# Editing an antibody Fv against a tail protein

The starting design is an antibody Fv of 231 residues that sits against the helices of its target, a tail protein. Every structure here is computed, and every statement about binding is inferred from those models, with nothing measured.

Target sequence: MSYEHMDKYDMATLACESMNWASTLIHLAKQNKHYADTLLDIAGYLLDDQQIEFANMADEFEKSL

Starting design: VH: EVQLVQSGAEVKKPGSSVKVSCKASGGDFLDGILSWVRQAPGQGLEWMGAIIPILDMANYAQKFQGRVTITADESTSTAYMELSSLRSEDTAVYYCARFDISIRVLAYWGQGTLVTVSS VL: NFMLTQPHSVSESPGKTVTISCTRSSGSIRYGYIQWYQQRPGSAPTTVIYERDKRFSGVPDRFSGSIDSSSNSASLTISGLKTEDEADYYCQSPSISKIGAIFGGGTKLTVL

In silico complex, binder last:
Amino acid sequence: MSYEHMDKYDMATLACESMNWASTLIHLAKQNKHYADTLLDIAGYLLDDQQIEFANMADEFEKSL
Amino acid sequence: EVQLVQSGAEVKKPGSSVKVSCKASGGDFLDGILSWVRQAPGQGLEWMGAIIPILDMANYAQKFQGRVTITADESTSTAYMELSSLRSEDTAVYYCARFDISIRVLAYWGQGTLVTVSS
Amino acid sequence: NFMLTQPHSVSESPGKTVTISCTRSSGSIRYGYIQWYQQRPGSAPTTVIYERDKRFSGVPDRFSGSIDSSSNSASLTISGLKTEDEADYYCQSPSISKIGAIFGGGTKLTVL
């Protein structure tokens, strides 16, 4: 997907979804001691993956300033 | 230490479906992410999708969205990949691979399952 | 989405050094991590490098990985080439899709 067609709503929605997944995984980790490390590792992976997307978006938008 | 054993080779006709199994042993099935990667003859590796068994959450490459379904059965430690509406271009070796979340790499691979789609 | 471009083939003599490149088409390689896999003929892939430059368990130290932000590329370097290193090599990066992956096109290494 090209970044050039993303508006503020699209970016906010993507960030909201990413934060919701991470928050949900953190809450599940508190409820499941046996798999807590696995759930937290998944949350970290998800956040790092999405952080890469926002870093590339920021770089792209900076070029257009 | 993790081992993945896949179901045997299959020959299919165009328009049909195939379901490949991937049985995991060693380690804990719920501690990983199971990915499916295919390789057409003489071609490169192509990611199809993956499942996070502890969440029962699957995600698919756009190319396969609508044709692929990935599932997992915790009680048998087995993941499944079903590809529908088969075409000759789907002839490939299908691999399952376990993503090690802590080091973020496809660390363990099954032996591969050849699926041949021909008239 | 982006592509990872690798040379189709490379060759070198035993005992020499070879470098396999992996260039990212859009977005910066500096933010993500690159993995490298080896696939010998008739076998499933095995992991060589993860997180850009870390060797997977059991991988000899003659295998190394690196990135170059200025060319937006990653490299797998194999020194002291052995005939057993003859294989296909794939780079891989996380994709935009959650839990997804993008593979390079693969490089056939011939040891002559």

Antibody residues carry the prefix H: or L: for the heavy or light chain, and unprefixed residues belong to the target. Numbering is sequential along each chain.

The heavy chain covers a largely hydrophobic surface that includes Trp21, Leu25, Tyr35, Leu39, Ile42 and Tyr45, and H:Arg104 forms a salt bridge with Asp48. CDR-L1 meets a more polar patch around Asn56 and Asp59, while CDR-L3 touches Trp21, Tyr45, Leu46 and Glu53. Each variant is made from, and compared with, the best design so far, called the incumbent.

1. L:S28K replaces a CDR-L1 serine that makes a backbone hydrogen bond to Asn56. In the prediction, the variant looks like neither a better nor a worse binder than the incumbent, which stays. The lysine keeps that bond and forms a salt bridge with Asp59, but L:Arg30 loses its own bridge to the same aspartate. One charge pair seems simply to replace another.

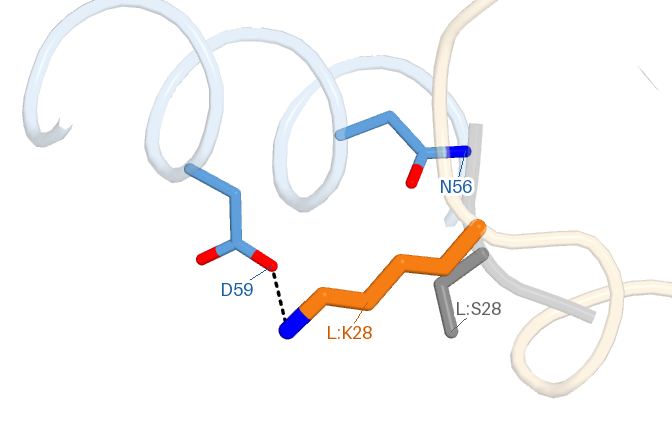
L:S28K beside Asn56 and Asp59, with the old side chain gray, the new one orange and target residues blue. Throughout, dashed lines are the polar contacts of just the one model drawn; the description keeps to bonds found in a majority of the models.

2. L:I96L changes the branching of a CDR-L3 side chain that rests against Glu53. Of the two designs, neither is predicted to be the better binder, so isoleucine remains. Leucine lies against the same glutamate, suggesting that in this pose either shape serves.

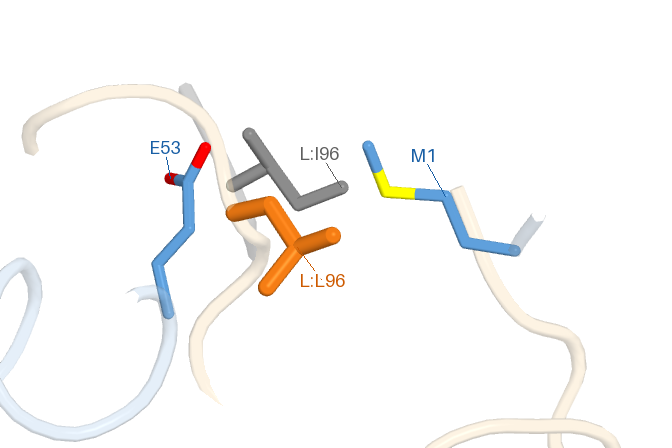
L:I96L with target residues Met1 and Glu53.

3. L:K98P puts proline in place of a CDR-L3 lysine lying against Trp21 and Leu46. The predicted effect on binding is favorable, and the variant becomes the incumbent. Proline keeps both contacts and adds Glu17. The pose shifts, bringing H:Ile52 and H:Asn59 onto Trp21, although L:Arg30 loses its salt bridge with Asp59. A compact, uncharged ring probably suits this hydrophobic surface better than a flexible lysine, and it may also steady the loop.

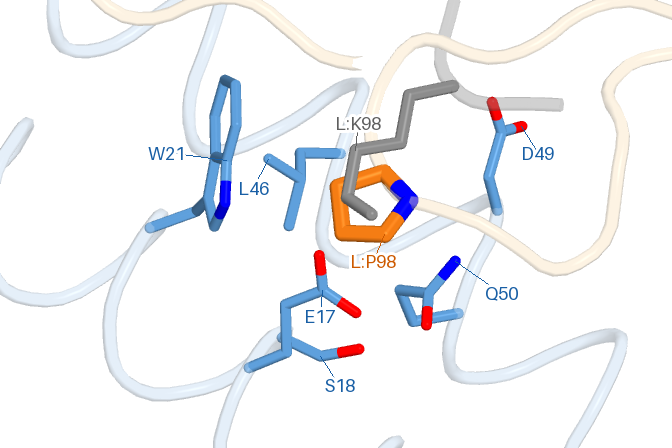
L:K98P among target residues Glu17, Ser18, Trp21, Leu46, Asp49 and Gln50.

4. L:S28K returns in the shifted pose, where the serine still makes its backbone hydrogen bond to Asn56. The modelled variant looks about as good a binder as the incumbent and is not adopted. Lysine again keeps the bond and pairs with Asp59, while L:Tyr33 loses contact with Ile52. This time there is no L:Arg30 bridge to displace, so a charge pair here may just be worth little.

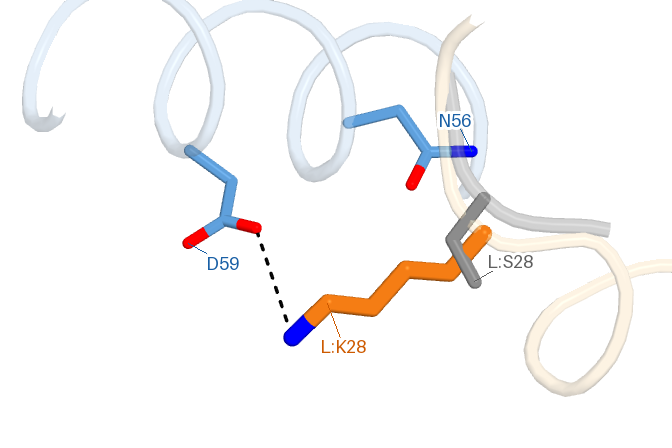
L:S28K with target residues Asn56 and Asp59.

5. L:Y31R replaces a CDR-L1 tyrosine that now only grazes Ile52, Asn56 and Asp59. Between variant and incumbent, the prediction favors neither, and tyrosine stays. Arginine contacts Ala55, hydrogen bonds to Asn56 and forms a salt bridge with Asp59, while H:Ile101 loses contact with Asp41. The new polar bonds may only repay the cost of stripping water from these groups.

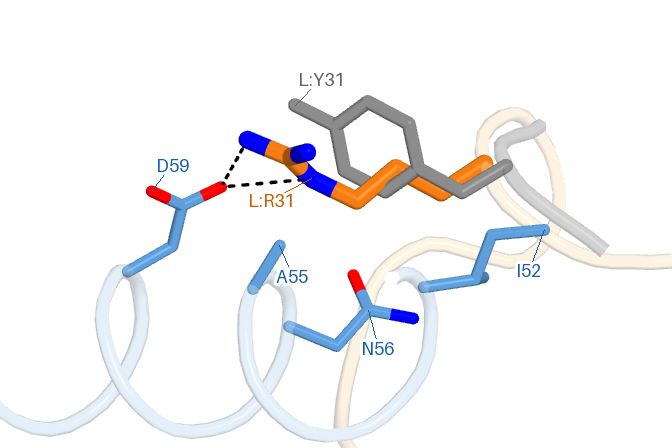
L:Y31R near target residues Ile52, Ala55, Asn56 and Asp59.

6. L:S97G removes the side chain of a CDR-L3 serine in faint contact with Leu14 and Gln50. The computed effect on binding is favorable, and the edit is carried forward. Both L:Gly97 and L:Ser95 now make backbone hydrogen bonds to Gln50, replacing the one from L:Ile96. That isoleucine gains contact with Phe54, and L:Ser26 reaches Tyr3. Glycine's small size and conformational freedom probably let the loop settle more snugly against the target.

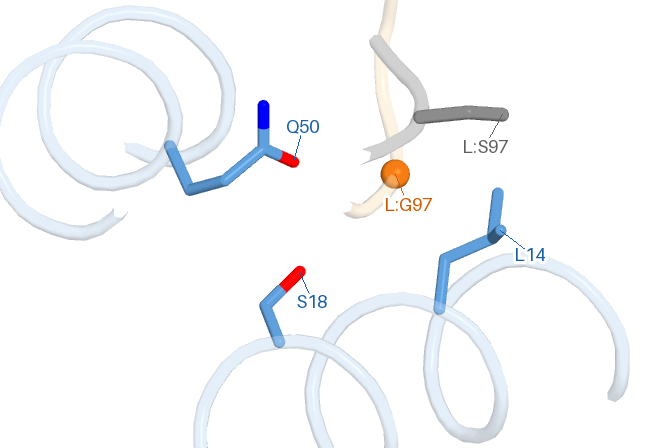
L:S97G with target residues Leu14, Ser18 and Gln50.

7. L:S95I places a branched hydrophobic residue where serine makes a backbone hydrogen bond to Gln50. In the model, the variant looks like a far worse binder than the incumbent and is discarded. Isoleucine lacks that bond and merely brushes Asp49. Despite some new contacts elsewhere, H:Ile33 leaves Tyr45, H:Asn59 leaves Trp21 and L:Ser26 leaves Tyr3. The extra bulk probably disturbs the loop enough to affect both chains.

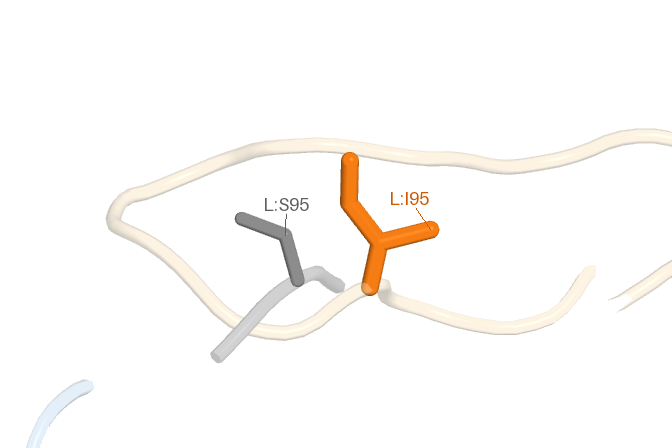
L:S95I, with no target residue near enough to be drawn.

8. L:I96P replaces an isoleucine that by now nestles among Tyr3, Met6, Leu14, Glu53, Phe54 and Met57. Of the two designs, the incumbent is predicted to be much the better binder, and it stays. Proline retains only a glancing contact with Glu53. Leaving that mostly hydrophobic cluster is the likely cost, perhaps compounded by proline's restricted backbone.

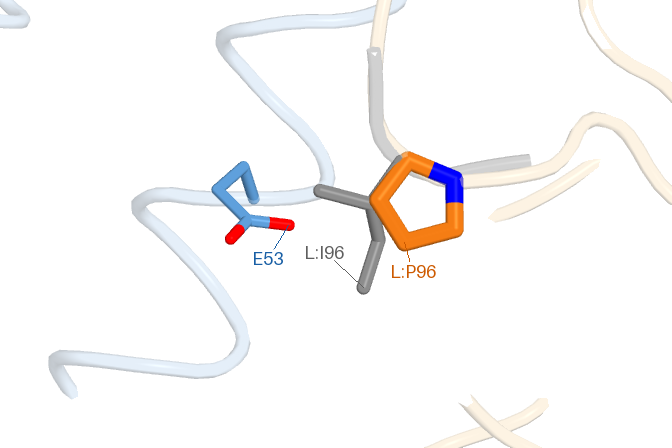
L:I96P beside target Glu53, with the old binder superimposed on the new pose.

9. H:N59V exchanges a CDR-H2 asparagine lying against Trp21 for valine. The predicted effect on binding is strongly unfavorable, and asparagine is retained. Valine still touches Trp21, so the local contact does not explain the result. Elsewhere some contacts form, but H:Ile52 loses Ile42, L:Ser26 loses Tyr3 and L:Ser95 loses its bond to Gln50, which suggests a wider change in fit.

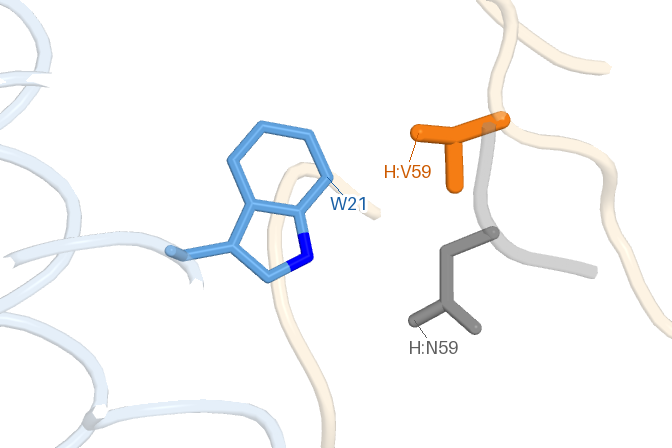
H:N59V beside target Trp21.

10. L:G27A adds a methyl group to a CDR-L1 glycine that skims Tyr3, Asn56 and Glu60. The modelled variant looks like a worse binder than the incumbent and is set aside. Alanine makes fuller contact with Tyr3 and Asn56, so the contacts offer no clear reason. The loop may need a backbone conformation that comes more easily to glycine.

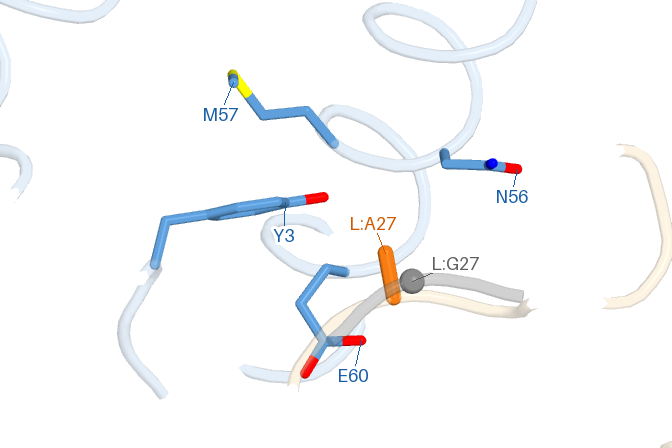
L:G27A among target residues Tyr3, Asn56, Met57 and Glu60.

11. L:I96S puts a small polar residue where isoleucine meets Tyr3, Met6, Leu14, Glu53, Phe54 and Met57. Of the pair, the better predicted binder is the incumbent, which is kept. Serine holds only Glu53, and losses elsewhere include the bond from L:Ser95 to Gln50. Together with the proline variant, this suggests that the present pose needs a sizable hydrophobic side chain here.

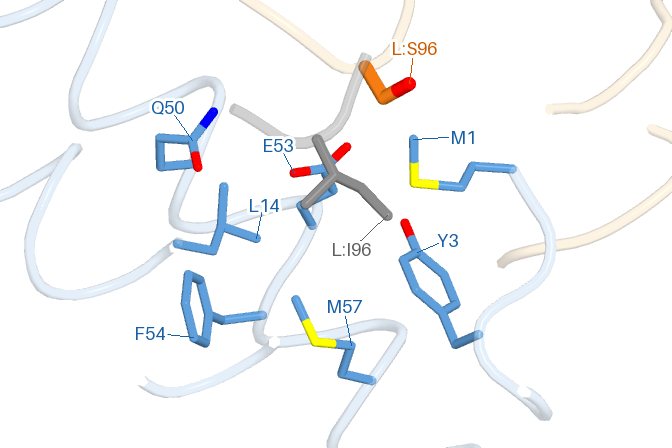
L:I96S with target residues including Tyr3, Leu14, Glu53, Phe54 and Met57.

12. L:P94S replaces a CDR-L3 proline that rests against Asp49. The computed effect on binding is favorable, and the variant takes over as incumbent. Serine hydrogen bonds to Asp49, while L:Tyr31 gains contact with Asp59 and L:Pro98 gives up Leu46. The likely reason is that a carboxylate is better served by a hydrogen bond donor, which proline cannot supply.

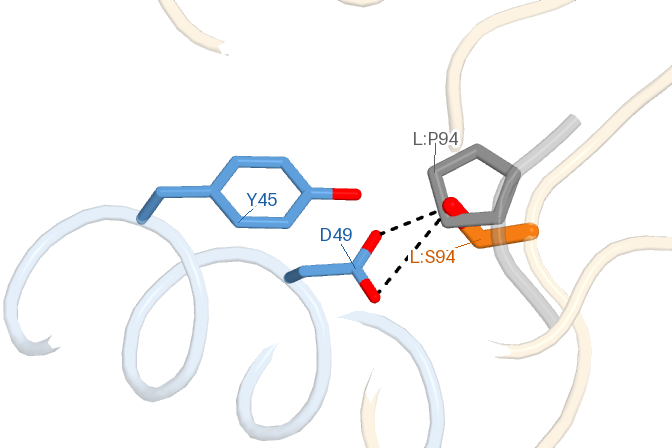
L:P94S with target residues Tyr45 and Asp49.

13. H:I101V shortens a CDR-H3 isoleucine that touches Asp41, Ile42 and Tyr45. In the prediction, the variant looks no better or worse a binder than the incumbent, so isoleucine stays. Valine keeps Asp41 and Tyr45 but loses Ile42, and L:Ser94 gains a hydrogen bond to Tyr45. These changes may cancel, or each may matter little.

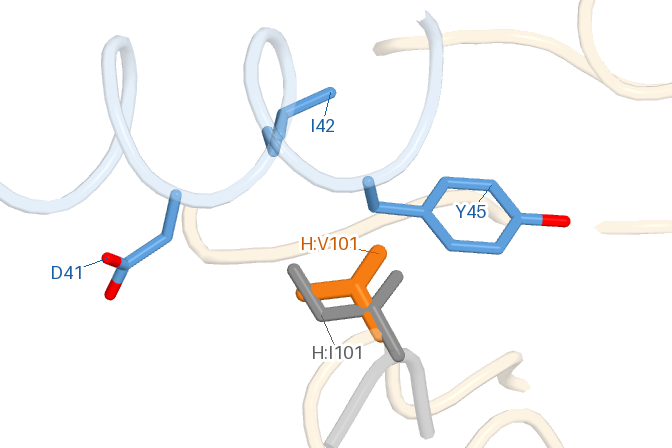
H:I101V near target residues Asp41, Ile42 and Tyr45.

14. L:I99L swaps a CDR-L3 isoleucine on Trp21 for its isomer. Neither design emerges as the better predicted binder, and the incumbent stands. Leucine also lies on Trp21. CDR-H2 gains contacts with Leu25, Leu28 and Leu39, while H:Arg104 loses a salt bridge with Asp49. Either aliphatic shape appears adequate against the tryptophan.

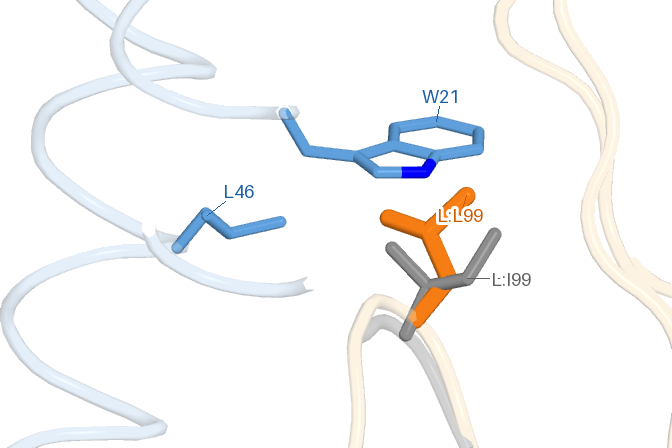
L:I99L with target residues Trp21 and Leu46.

15. L:G97T introduces a branched side chain at the glycine that makes a backbone hydrogen bond to Gln50. The predicted effect on binding is strongly unfavorable, and glycine is kept. Threonine scarcely reaches Gln50, and the bond from L:Ile96 to that residue, seen earlier with L:Ser97, returns. L:Ser26 loses Ser2 and Tyr3, and H:Arg104 loses its bridge with Asp49. Since serine also trails glycine, a side chain here probably hinders the loop's close approach.

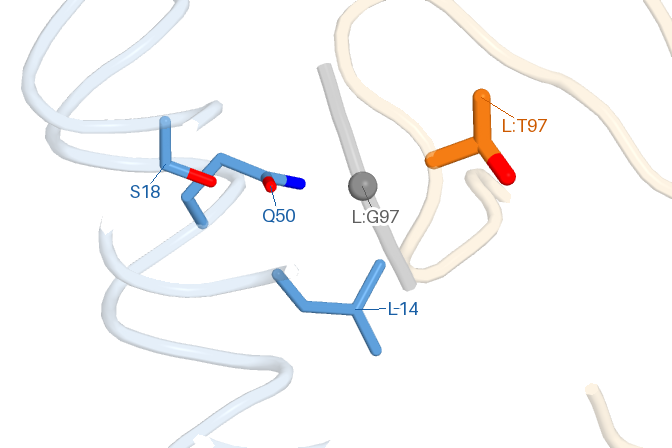
L:G97T with target residues Leu14, Ser18 and Gln50.

The best design overall is variant 12, which carries L:P94S/L:S97G/L:K98P, all in CDR-L3. It is predicted to bind far better than the starting design, and its interface is modelled with confidence.

Final design: VH: EVQLVQSGAEVKKPGSSVKVSCKASGGDFLDGILSWVRQAPGQGLEWMGAIIPILDMANYAQKFQGRVTITADESTSTAYMELSSLRSEDTAVYYCARFDISIRVLAYWGQGTLVTVSS VL: NFMLTQPHSVSESPGKTVTISCTRSSGSIRYGYIQWYQQRPGSAPTTVIYERDKRFSGVPDRFSGSIDSSSNSASLTISGLKTEDEADYYCQSSSIGPIGAIFGGGTKLTVL

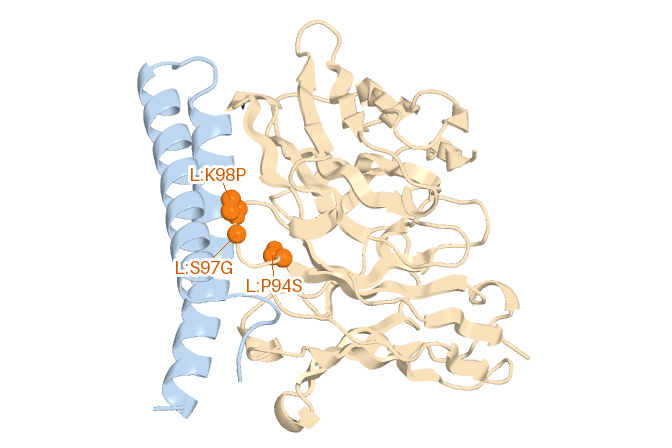
The whole final complex, with the target pale blue, the binder pale orange and the side chains that differ from the start as orange spheres.

Against this target, the predictions favor a closely fitted CDR-L3 beside a largely hydrophobic heavy chain surface. In that loop they favor a small hydrogen bond donor at L:94 for Asp49, and serine at L:95 and glycine at L:97 for backbone bonds to Gln50. They also favor a large aliphatic residue at L:96 for the cluster of Tyr3, Met6, Leu14, Phe54 and Met57. Trp21 is well served by proline at L:98 and either isoleucine or leucine at L:99.

In the modelled heavy chain, the nonpolar residues of CDR-H2 cover Trp21, Leu25, Tyr35, Leu39 and Ile42, while H:Phe99 lies on Tyr45 and H:Arg104 pairs with Asp48 and Asp49, though no variant tests these positions. H:101 accepts isoleucine or valine, whereas H:59 strongly prefers asparagine to valine.

The predictions argue against adding bulk at L:27, L:95 or L:97, and against proline or serine at L:96. Extra positive charge near Asp59 brings no expected gain in binding, even when it forms a salt bridge.